# Minibinder design against RsfS

The target is ribosomal silencing factor RsfS from Actinomycetota.

Target sequence: MEAQEIVEIAAQAAAEKLATDISIIDVSSIFVITDYFMICSGQTGRQVQTIAENIEDKLRELKVRKIGLEGDKEKSWILLDFGAVIVHIFTQEQRNFYQLEKLWSDAPRRTWETG

Starting binder sequence: MYEAFIREMERLAARHKGRVRRLYERMAPIARDPSLSIREKGRRMRAAKEAAGLSGSLMREMRRAAMLAVLSQQ

Co-folded model of the target and the binder:
Amino acid sequence: MEAQEIVEIAAQAAAEKLATDISIIDVSSIFVITDYFMICSGQTGRQVQTIAENIEDKLRELKVRKIGLEGDKEKSWILLDFGAVIVHIFTQEQRNFYQLEKLWSDAPRRTWETG
Amino acid sequence: MYEAFIREMERLAARHKGRVRRLYERMAPIARDPSLSIREKGRRMRAAKEAAGLSGSLMREMRRAAMLAVLSQQ
């Protein structure tokens, strides 16, 4: 499965669990370790975890397994590593604190729109 | 962004001799070259990574370290 398909499935799975501000950043031409970042927000640590679980479940149904998982105890941030795609799920507070998108301002990006 | 990434590659190269060290030695001059656009840096560093032939486990370690280093800069 190509990296673009993986990131789009992840974005749709996040939207199903009401993630907000879902951004897809194509870093394939400017960064060495992955092709796409997907960054999104949940309202609570519980929702962040629910979003992460749905992303993992949908991709596993398609034989795409997570390679790595990182996060804090409060689930205010979860990182899912799928190799060619890295997913960051934050509470809004942690997203505002880290401002991860600013590091990639030179990369093409889009906001995921459901429908 | 390359600053945090290259610093972490240097730390990994100190712990992981061999392919990781050689990859760092090839990528660091590329990352630091002000005459290269960000796209040219990316292209050349990806070629160096492919030539290094890192195992999947070393690639995962490199990705994890890079992402945690990036988050620590915020």

All structures and binding outcomes here come from computation rather than measurement.

## Design 1: Met1Tyr + Met27Leu

The Met1Tyr + Met27Leu mutant should bind less avidly than the starting design, which remains the working design. The binder's Met1 rests on target Trp104, while Met27, in helix 2, has no steady target contact. The mutant cannot be placed reliably on the target, and neither change can be blamed alone.

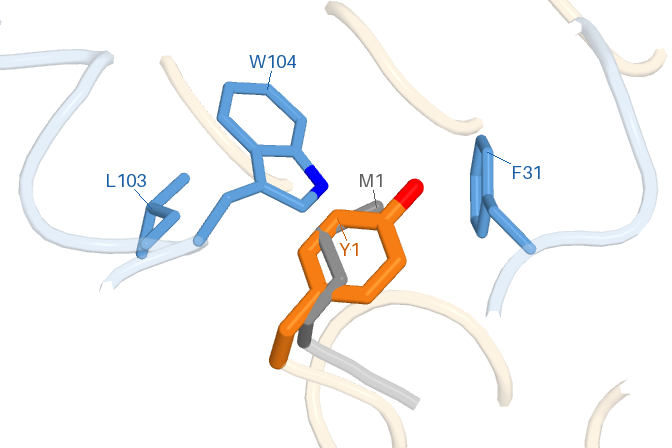
Met1Tyr near target Phe31, Leu103 and Trp104, with the old side chain gray, the new one orange and target residues blue. These views use one predicted model apiece and draw its polar contacts as dashes; some don't hold up in repeat predictions, and the text doesn't count them.

## Design 2: Met62Ala

If the binder takes on Met62Ala, its engagement will likely be impaired. Met62, in helix 4, only grazes target Ile33, yet alanine leaves the binding position uncertain. The long side chain may support the binder's own packing.

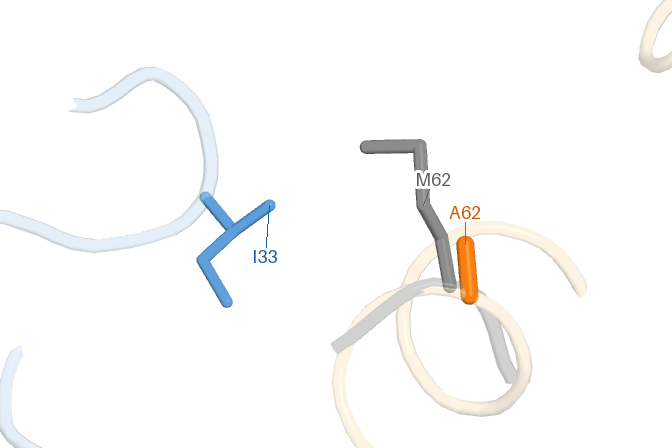
Met62Ala beside target Ile33.

## Design 3: Arg39Glu + Arg46Leu + Arg60Leu + Leu71Val

With these four changes, the binder may well bind far less avidly. Arg46, in helix 3, hydrogen-bonds to the backbone of target Ser28, Phe31 and Thr34 and forms a salt bridge with Asp35; leucine can do neither. Arg39 skims the same target loop, Arg60 lies against target Ile67, and Leu71 covers target Trp77 and Tyr98. No dependable complex emerges. Losing Arg46 is a plausible cause, but is not tested alone.

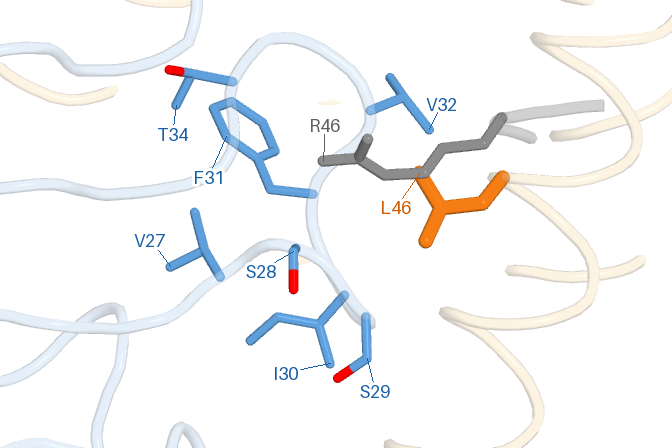
Arg46Leu beside target residues Val27 through Val32 and Thr34.

## Design 4: Phe5Glu + Arg60Asp

For Phe5Glu + Arg60Asp, the computed outcome is strongly negative for binding. Phe5, in helix 1, sits on target Phe31, Val32 and Ile33, a nonpolar patch ill-suited to glutamate. Aspartate at 60 brings negative charge near target Glu70 and Asp81. Either could explain why the model finds no convincing placement.

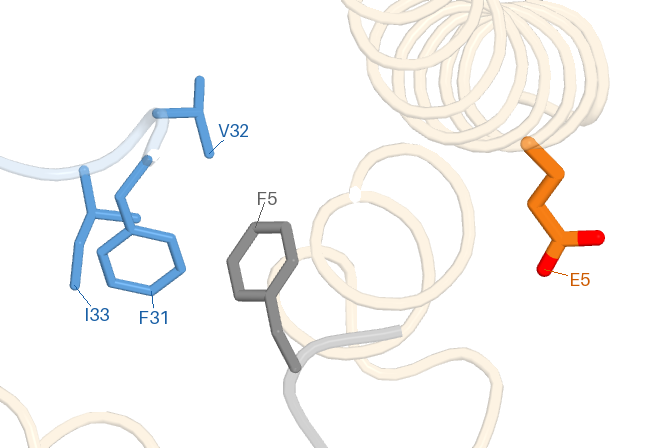
Phe5Glu, laid onto the earlier design's pose, with target Phe31, Val32 and Ile33.

## Design 5: Val70Leu

Val70Leu appears beneficial to predicted binding and enters the working design. In helix 4, valine barely reaches target Leu100 and Leu103. Leucine packs against target Phe31, Leu103 and Trp104, so its extra length probably fills a hydrophobic gap.

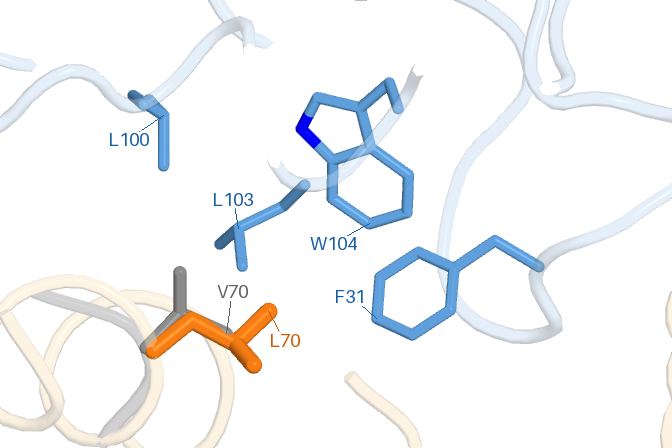
Val70Leu among target Phe31, Leu100, Leu103 and Trp104.

## Design 6: Tyr2His

The predicted effect of Tyr2His on binding is favorable, and the change is kept. Histidine retains tyrosine's hydrogen bond to the backbone of target Ile30 but gives up its packing on target Phe31. Meanwhile, the binder's Met1 gains contact with Ile30. The smaller ring may let the N-terminus settle better, though the contacts offer no clear explanation.

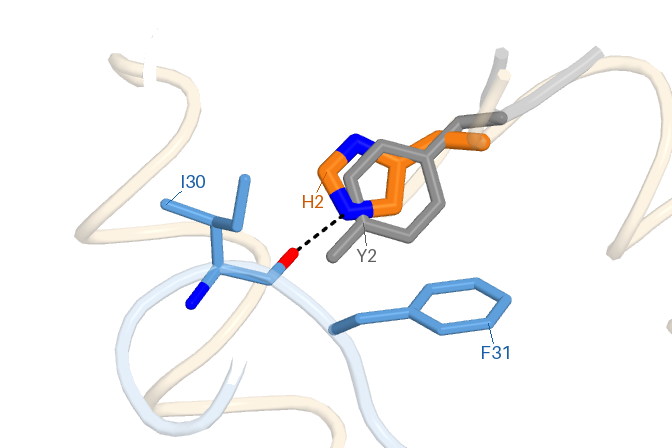
Tyr2His beside target Ile30 and Phe31.

## Design 7: Leu23Phe + Ser72Ala

The Leu23Phe + Ser72Ala mutant should bind more avidly and becomes the working design. From helix 2, phenylalanine reaches target Val32, which leucine does not steadily touch. Position 72 makes no lasting target contact either way, though alanine generally favors helices.

The binder's N-terminus also rearranges. Met1 leaves target Ile30 and Trp104, while His2 moves its hydrogen bond from Ile30 to the backbone of target Leu103 and packs on Leu103 and Trp104. Covering Val32 is a reasonable explanation, but the two changes share the credit.

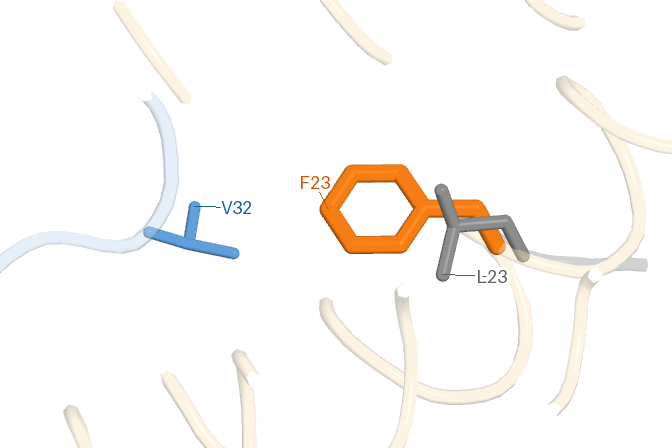
Leu23Phe beside target Val32.

## Design 8: Ala66Thr

Adopting Ala66Thr will likely impair engagement, so it is dropped. Threonine presses on target Ile33, which alanine only brushes, but the binder's Met62 loses Ile33 and its Met67 loses target Phe31. The beta-branched side chain may crowd its neighbors or strain helix 4.

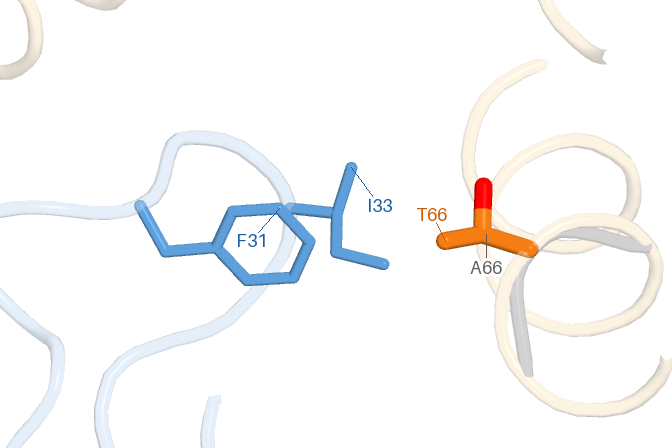
Ala66Thr near target Phe31 and Ile33.

## Design 9: Lys49Glu

With Lys49Glu, the binder may well bind much less avidly. Lys49, in helix 3, lies along target Val32; with glutamate, no reliable binding position is found. A shorter, negative side chain probably suits this loop poorly, given its backbone carbonyls and the nearby target Asp35.

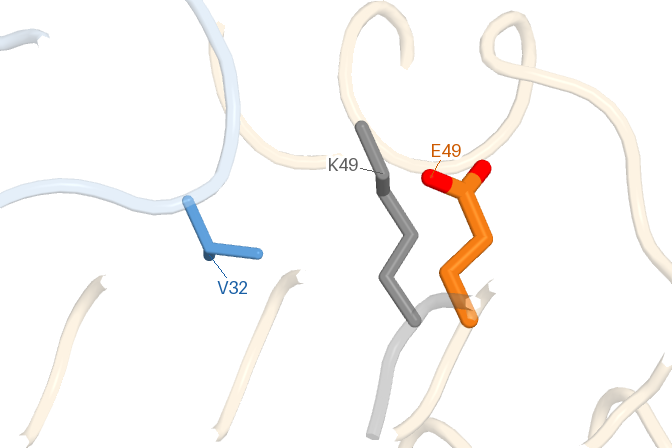
Lys49Glu, laid onto the earlier design's pose, beside target Val32.

## Design 10: Phe5Leu

The computed outcome of Phe5Leu is sharply negative for binding. Phenylalanine spans target Phe31, Val32 and Ile33, whereas leucine holds only Phe31. The binder's Phe23 also loses target Val32, and Met62 loses Ile33. Hydrophobicity alone seems insufficient without the broad ring.

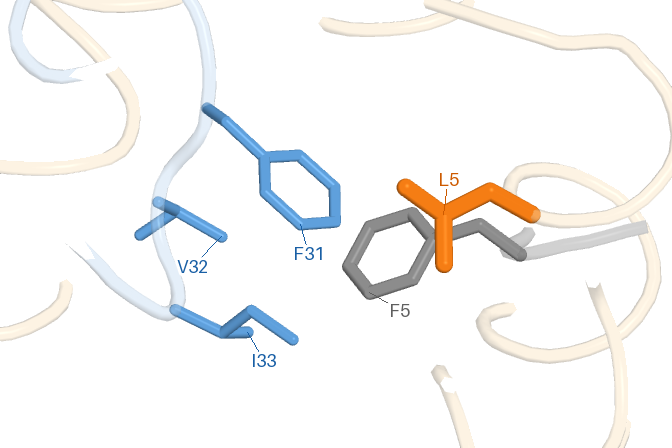
Phe5Leu against target Phe31, Val32 and Ile33.

## Design 11: Leu71Gly

Leu71Gly appears highly detrimental to predicted binding. Leucine nestles among target Trp77, Phe90, Tyr98 and Leu100, while glycine scarcely touches Tyr98. The binder's Phe5 and Phe23 also lose target Ile33 and Val32, respectively. Glycine probably both empties an aromatic pocket and loosens helix 4.

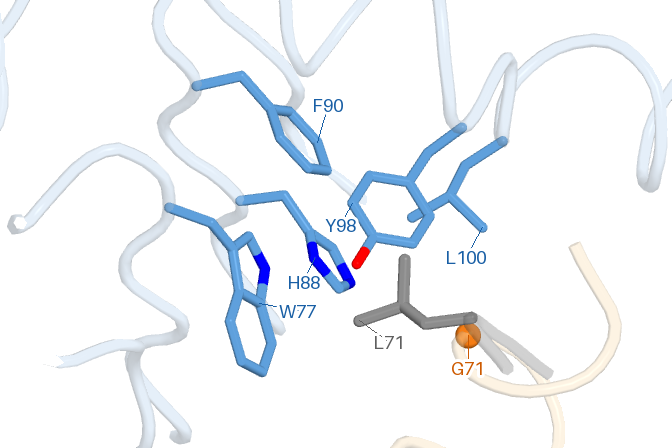
Leu71Gly among target Trp77, His88, Phe90, Tyr98 and Leu100.

## Design 12: Ala66Thr + Met67Ile

The expected effect of Ala66Thr + Met67Ile on binding is unfavorable. Thr66 again meets target Ile33. Isoleucine keeps methionine's contacts with the target's strand residues Phe37, Leu79 and Ile86, but trades Phe31 for Ile33. The binder's His2 returns from target Leu103 and Trp104 to Ile30. Since Ala66Thr is also unfavorable alone, this says little against Met67Ile.

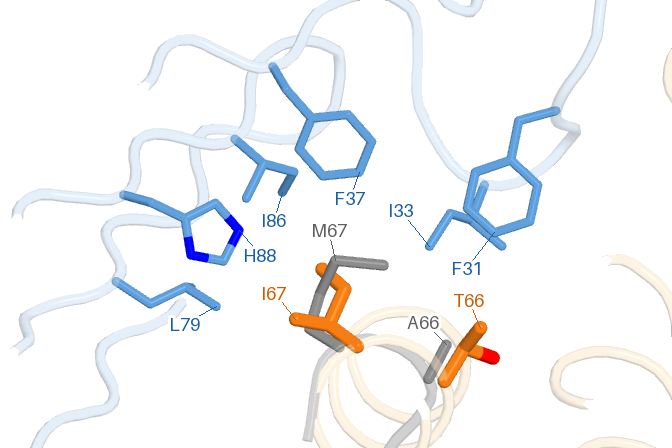
Met67Ile and Ala66Thr with target Phe31, Ile33, Phe37, Leu79, Ile86 and His88.

## Design 13: Arg21Gln + Lys49Arg + Glu50Asp + Met67Ile

This mutant should bind more avidly than the working design, and all four changes carry forward. Arg49 keeps lysine's packing on target Val32 and adds a hydrogen bond to its backbone, a good use of the guanidinium group. The binder's Ile67 holds target Phe37, Leu79 and Ile86 while releasing Phe31, and Arg60 gains a salt bridge with target Glu70. Positions 21 and 50 have no steady target contact before or after. The new polar contacts may explain the gain, but no change is isolated.

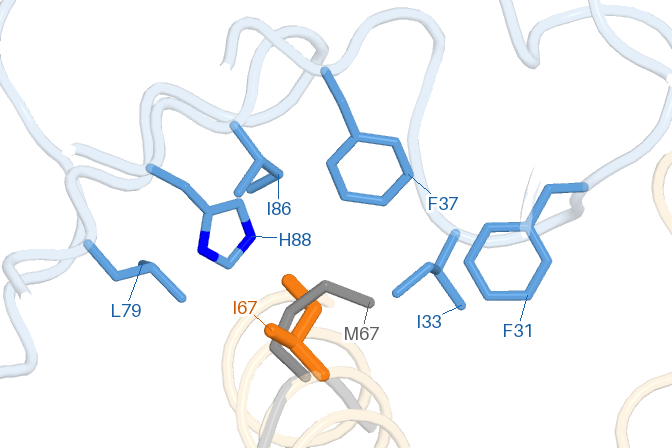
Met67Ile with target Phe31, Ile33, Phe37, Leu79, Ile86 and His88.

## Design 14: Ile67Tyr

If the binder takes on Ile67Tyr, its engagement will likely weaken. Tyrosine retains target Leu79 and Ile86 but loses Phe37. The binder's Leu71 gains target Phe90, yet His2 and Leu70 both lose target Trp104. A rigid ring with a hydroxyl seems to fit this strand surface less well than an aliphatic side chain.

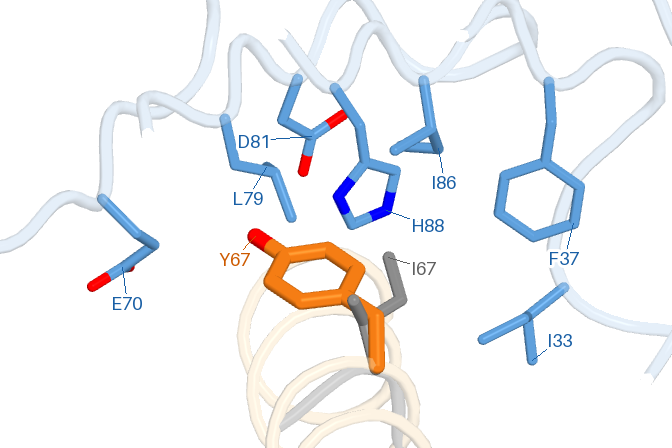
Ile67Tyr with target Ile33, Phe37, Glu70, Leu79, Asp81, Ile86 and His88.

## Design 15: Met27Leu + Gly53Arg

With Met27Leu + Gly53Arg, the binder may well lose much of its avidity. Neither position steadily touches the target, before or after. The binder's His2 shifts from target Leu103 and Trp104 to Ile30, and Met1 regains Trp104, but this hardly explains so large a drop. Replacing a loop glycine or altering helix 2 could disturb the fold.

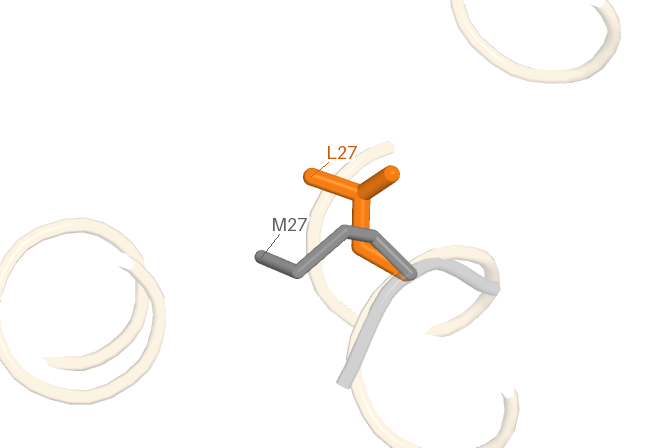
Met27Leu, with no target residue close enough to be drawn.

## Design 16: Ile38Leu + Arg39His

For Ile38Leu + Arg39His, the computed outcome is essentially flat, and the working design stands. In helix 3, leucine reproduces isoleucine's contacts with target Ile30 and Asp106. Histidine rests on target Ser29, which arginine only skims. This edge of the interface seems tolerant.

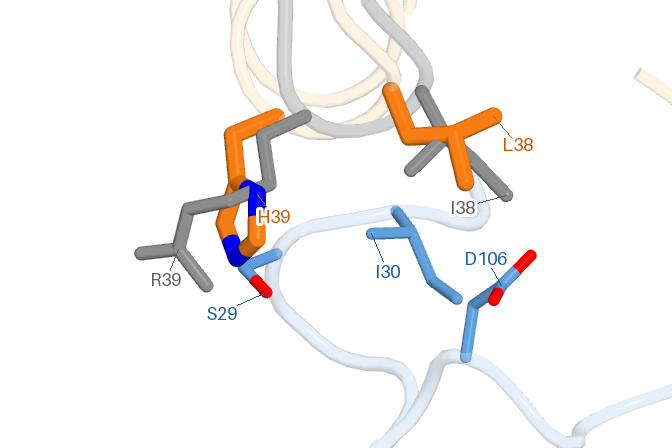
Ile38Leu and Arg39His near target Ser29, Ile30 and Asp106.

## Design 17: Arg46Asp + Ala66Arg + Ile67Leu + Leu70Ile

This combination appears severely detrimental to predicted binding. Aspartate cannot donate Arg46's hydrogen bonds to the target loop and would repel target Asp35. Arginine at 66 puts bulk and charge beside target Ile33, while the swaps at 67 and 70 reshape side chains touching the target's strands and Trp104. With no trustworthy complex, their effects cannot be separated.

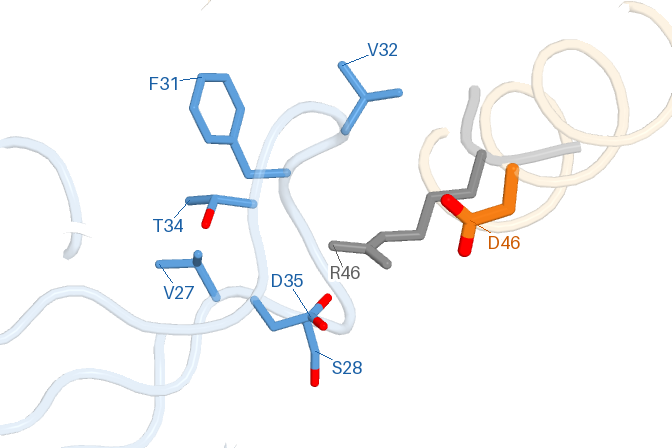
Arg46Asp, laid onto the earlier design's pose, with target Val27, Ser28, Phe31, Val32, Thr34 and Asp35.

## Design 18: Phe5Leu

On the current working design, the predicted effect of Phe5Leu is again strongly unfavorable. Leucine only grazes target Phe31, Val32 and Ile33, and the binder's His2 loses target Leu103 and Trp104. New contacts from Met1 to Trp104 and from Ala66 to Ile33 evidently do not compensate. The repeat strengthens the case for the ring.

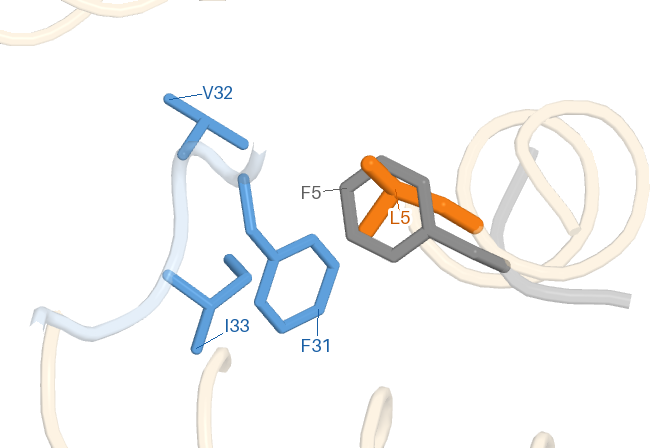
Phe5Leu beside target Phe31, Val32 and Ile33.

## Design 19: Arg39Phe

The Arg39Phe mutant should bind about as well as the working design and is not adopted. Phenylalanine packs on target Ser29 and Ile30, which arginine barely meets, while the binder's Arg60 loses a hydrogen bond to the backbone of target Ile67. As with histidine, added contact at this edge brings no evident gain.

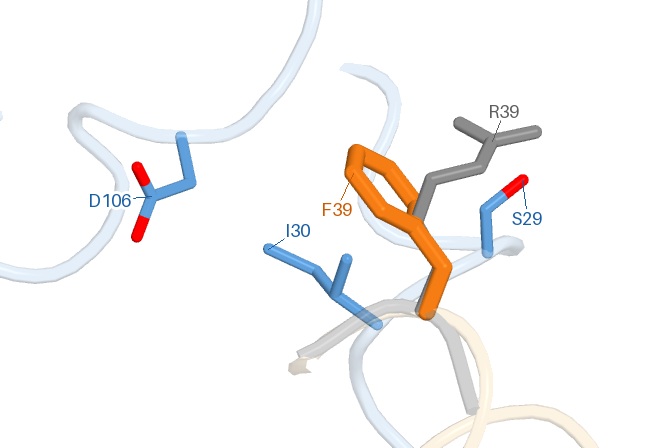
Arg39Phe near target Ser29, Ile30 and Asp106.

## The resulting binder

Design 13 is the best overall, with a confidently modelled interface and far better predicted binding than the start. It carries Tyr2His + Arg21Gln + Leu23Phe + Lys49Arg + Glu50Asp + Met67Ile + Val70Leu + Ser72Ala.

Final binder sequence: MHEAFIREMERLAARHKGRVQRFYERMAPIARDPSLSIREKGRRMRAARDAAGLSGSLMREMRRAAILALLAQQ

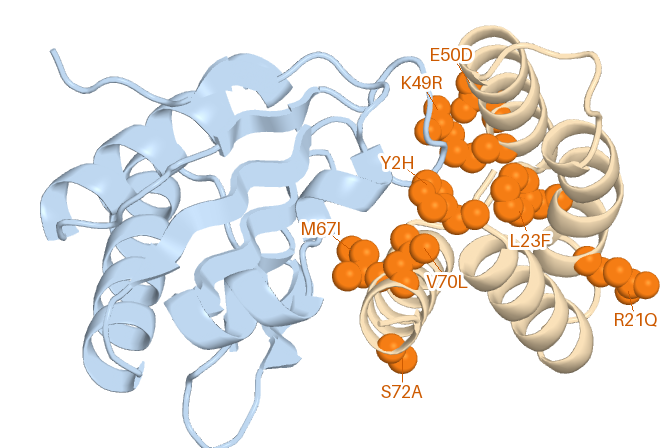
The final complex, with the target pale blue, the binder pale orange and side chains that differ from the start as orange spheres.

## What RsfS wants from a binder

At the target loop from Ser28 to Asp35, the predictions favor nonpolar cover combined with positively charged hydrogen-bond donors. The binder's Phe5 spans Phe31, Val32 and Ile33, with Phe23 and Met45 also covering Val32. Arg46 and Arg49 bond to the loop's backbone, and Arg46 pairs with Asp35.

Along the target's strands and adjoining helix, they favor aliphatic side chains from binder helix 4: isoleucine or methionine at 67 against Phe37, Leu79 and Ile86, leucine at 70 against Leu103 and Trp104, and leucine at 71 against Trp77, Tyr98 and Leu100. The binder's His2 also engages Leu103 and Trp104, while its Arg60, Arg63 and Arg64 complement target Glu70 and Asp81. Binder positions 38 and 39 show some latitude.

The predictions disfavor smaller side chains at binder positions 5, 62 and 71, threonine at 66, tyrosine at 67 and glutamate at 49. On evidence from combined changes only, they also argue against replacing Arg46 or Arg60, or altering Met27 and Gly53.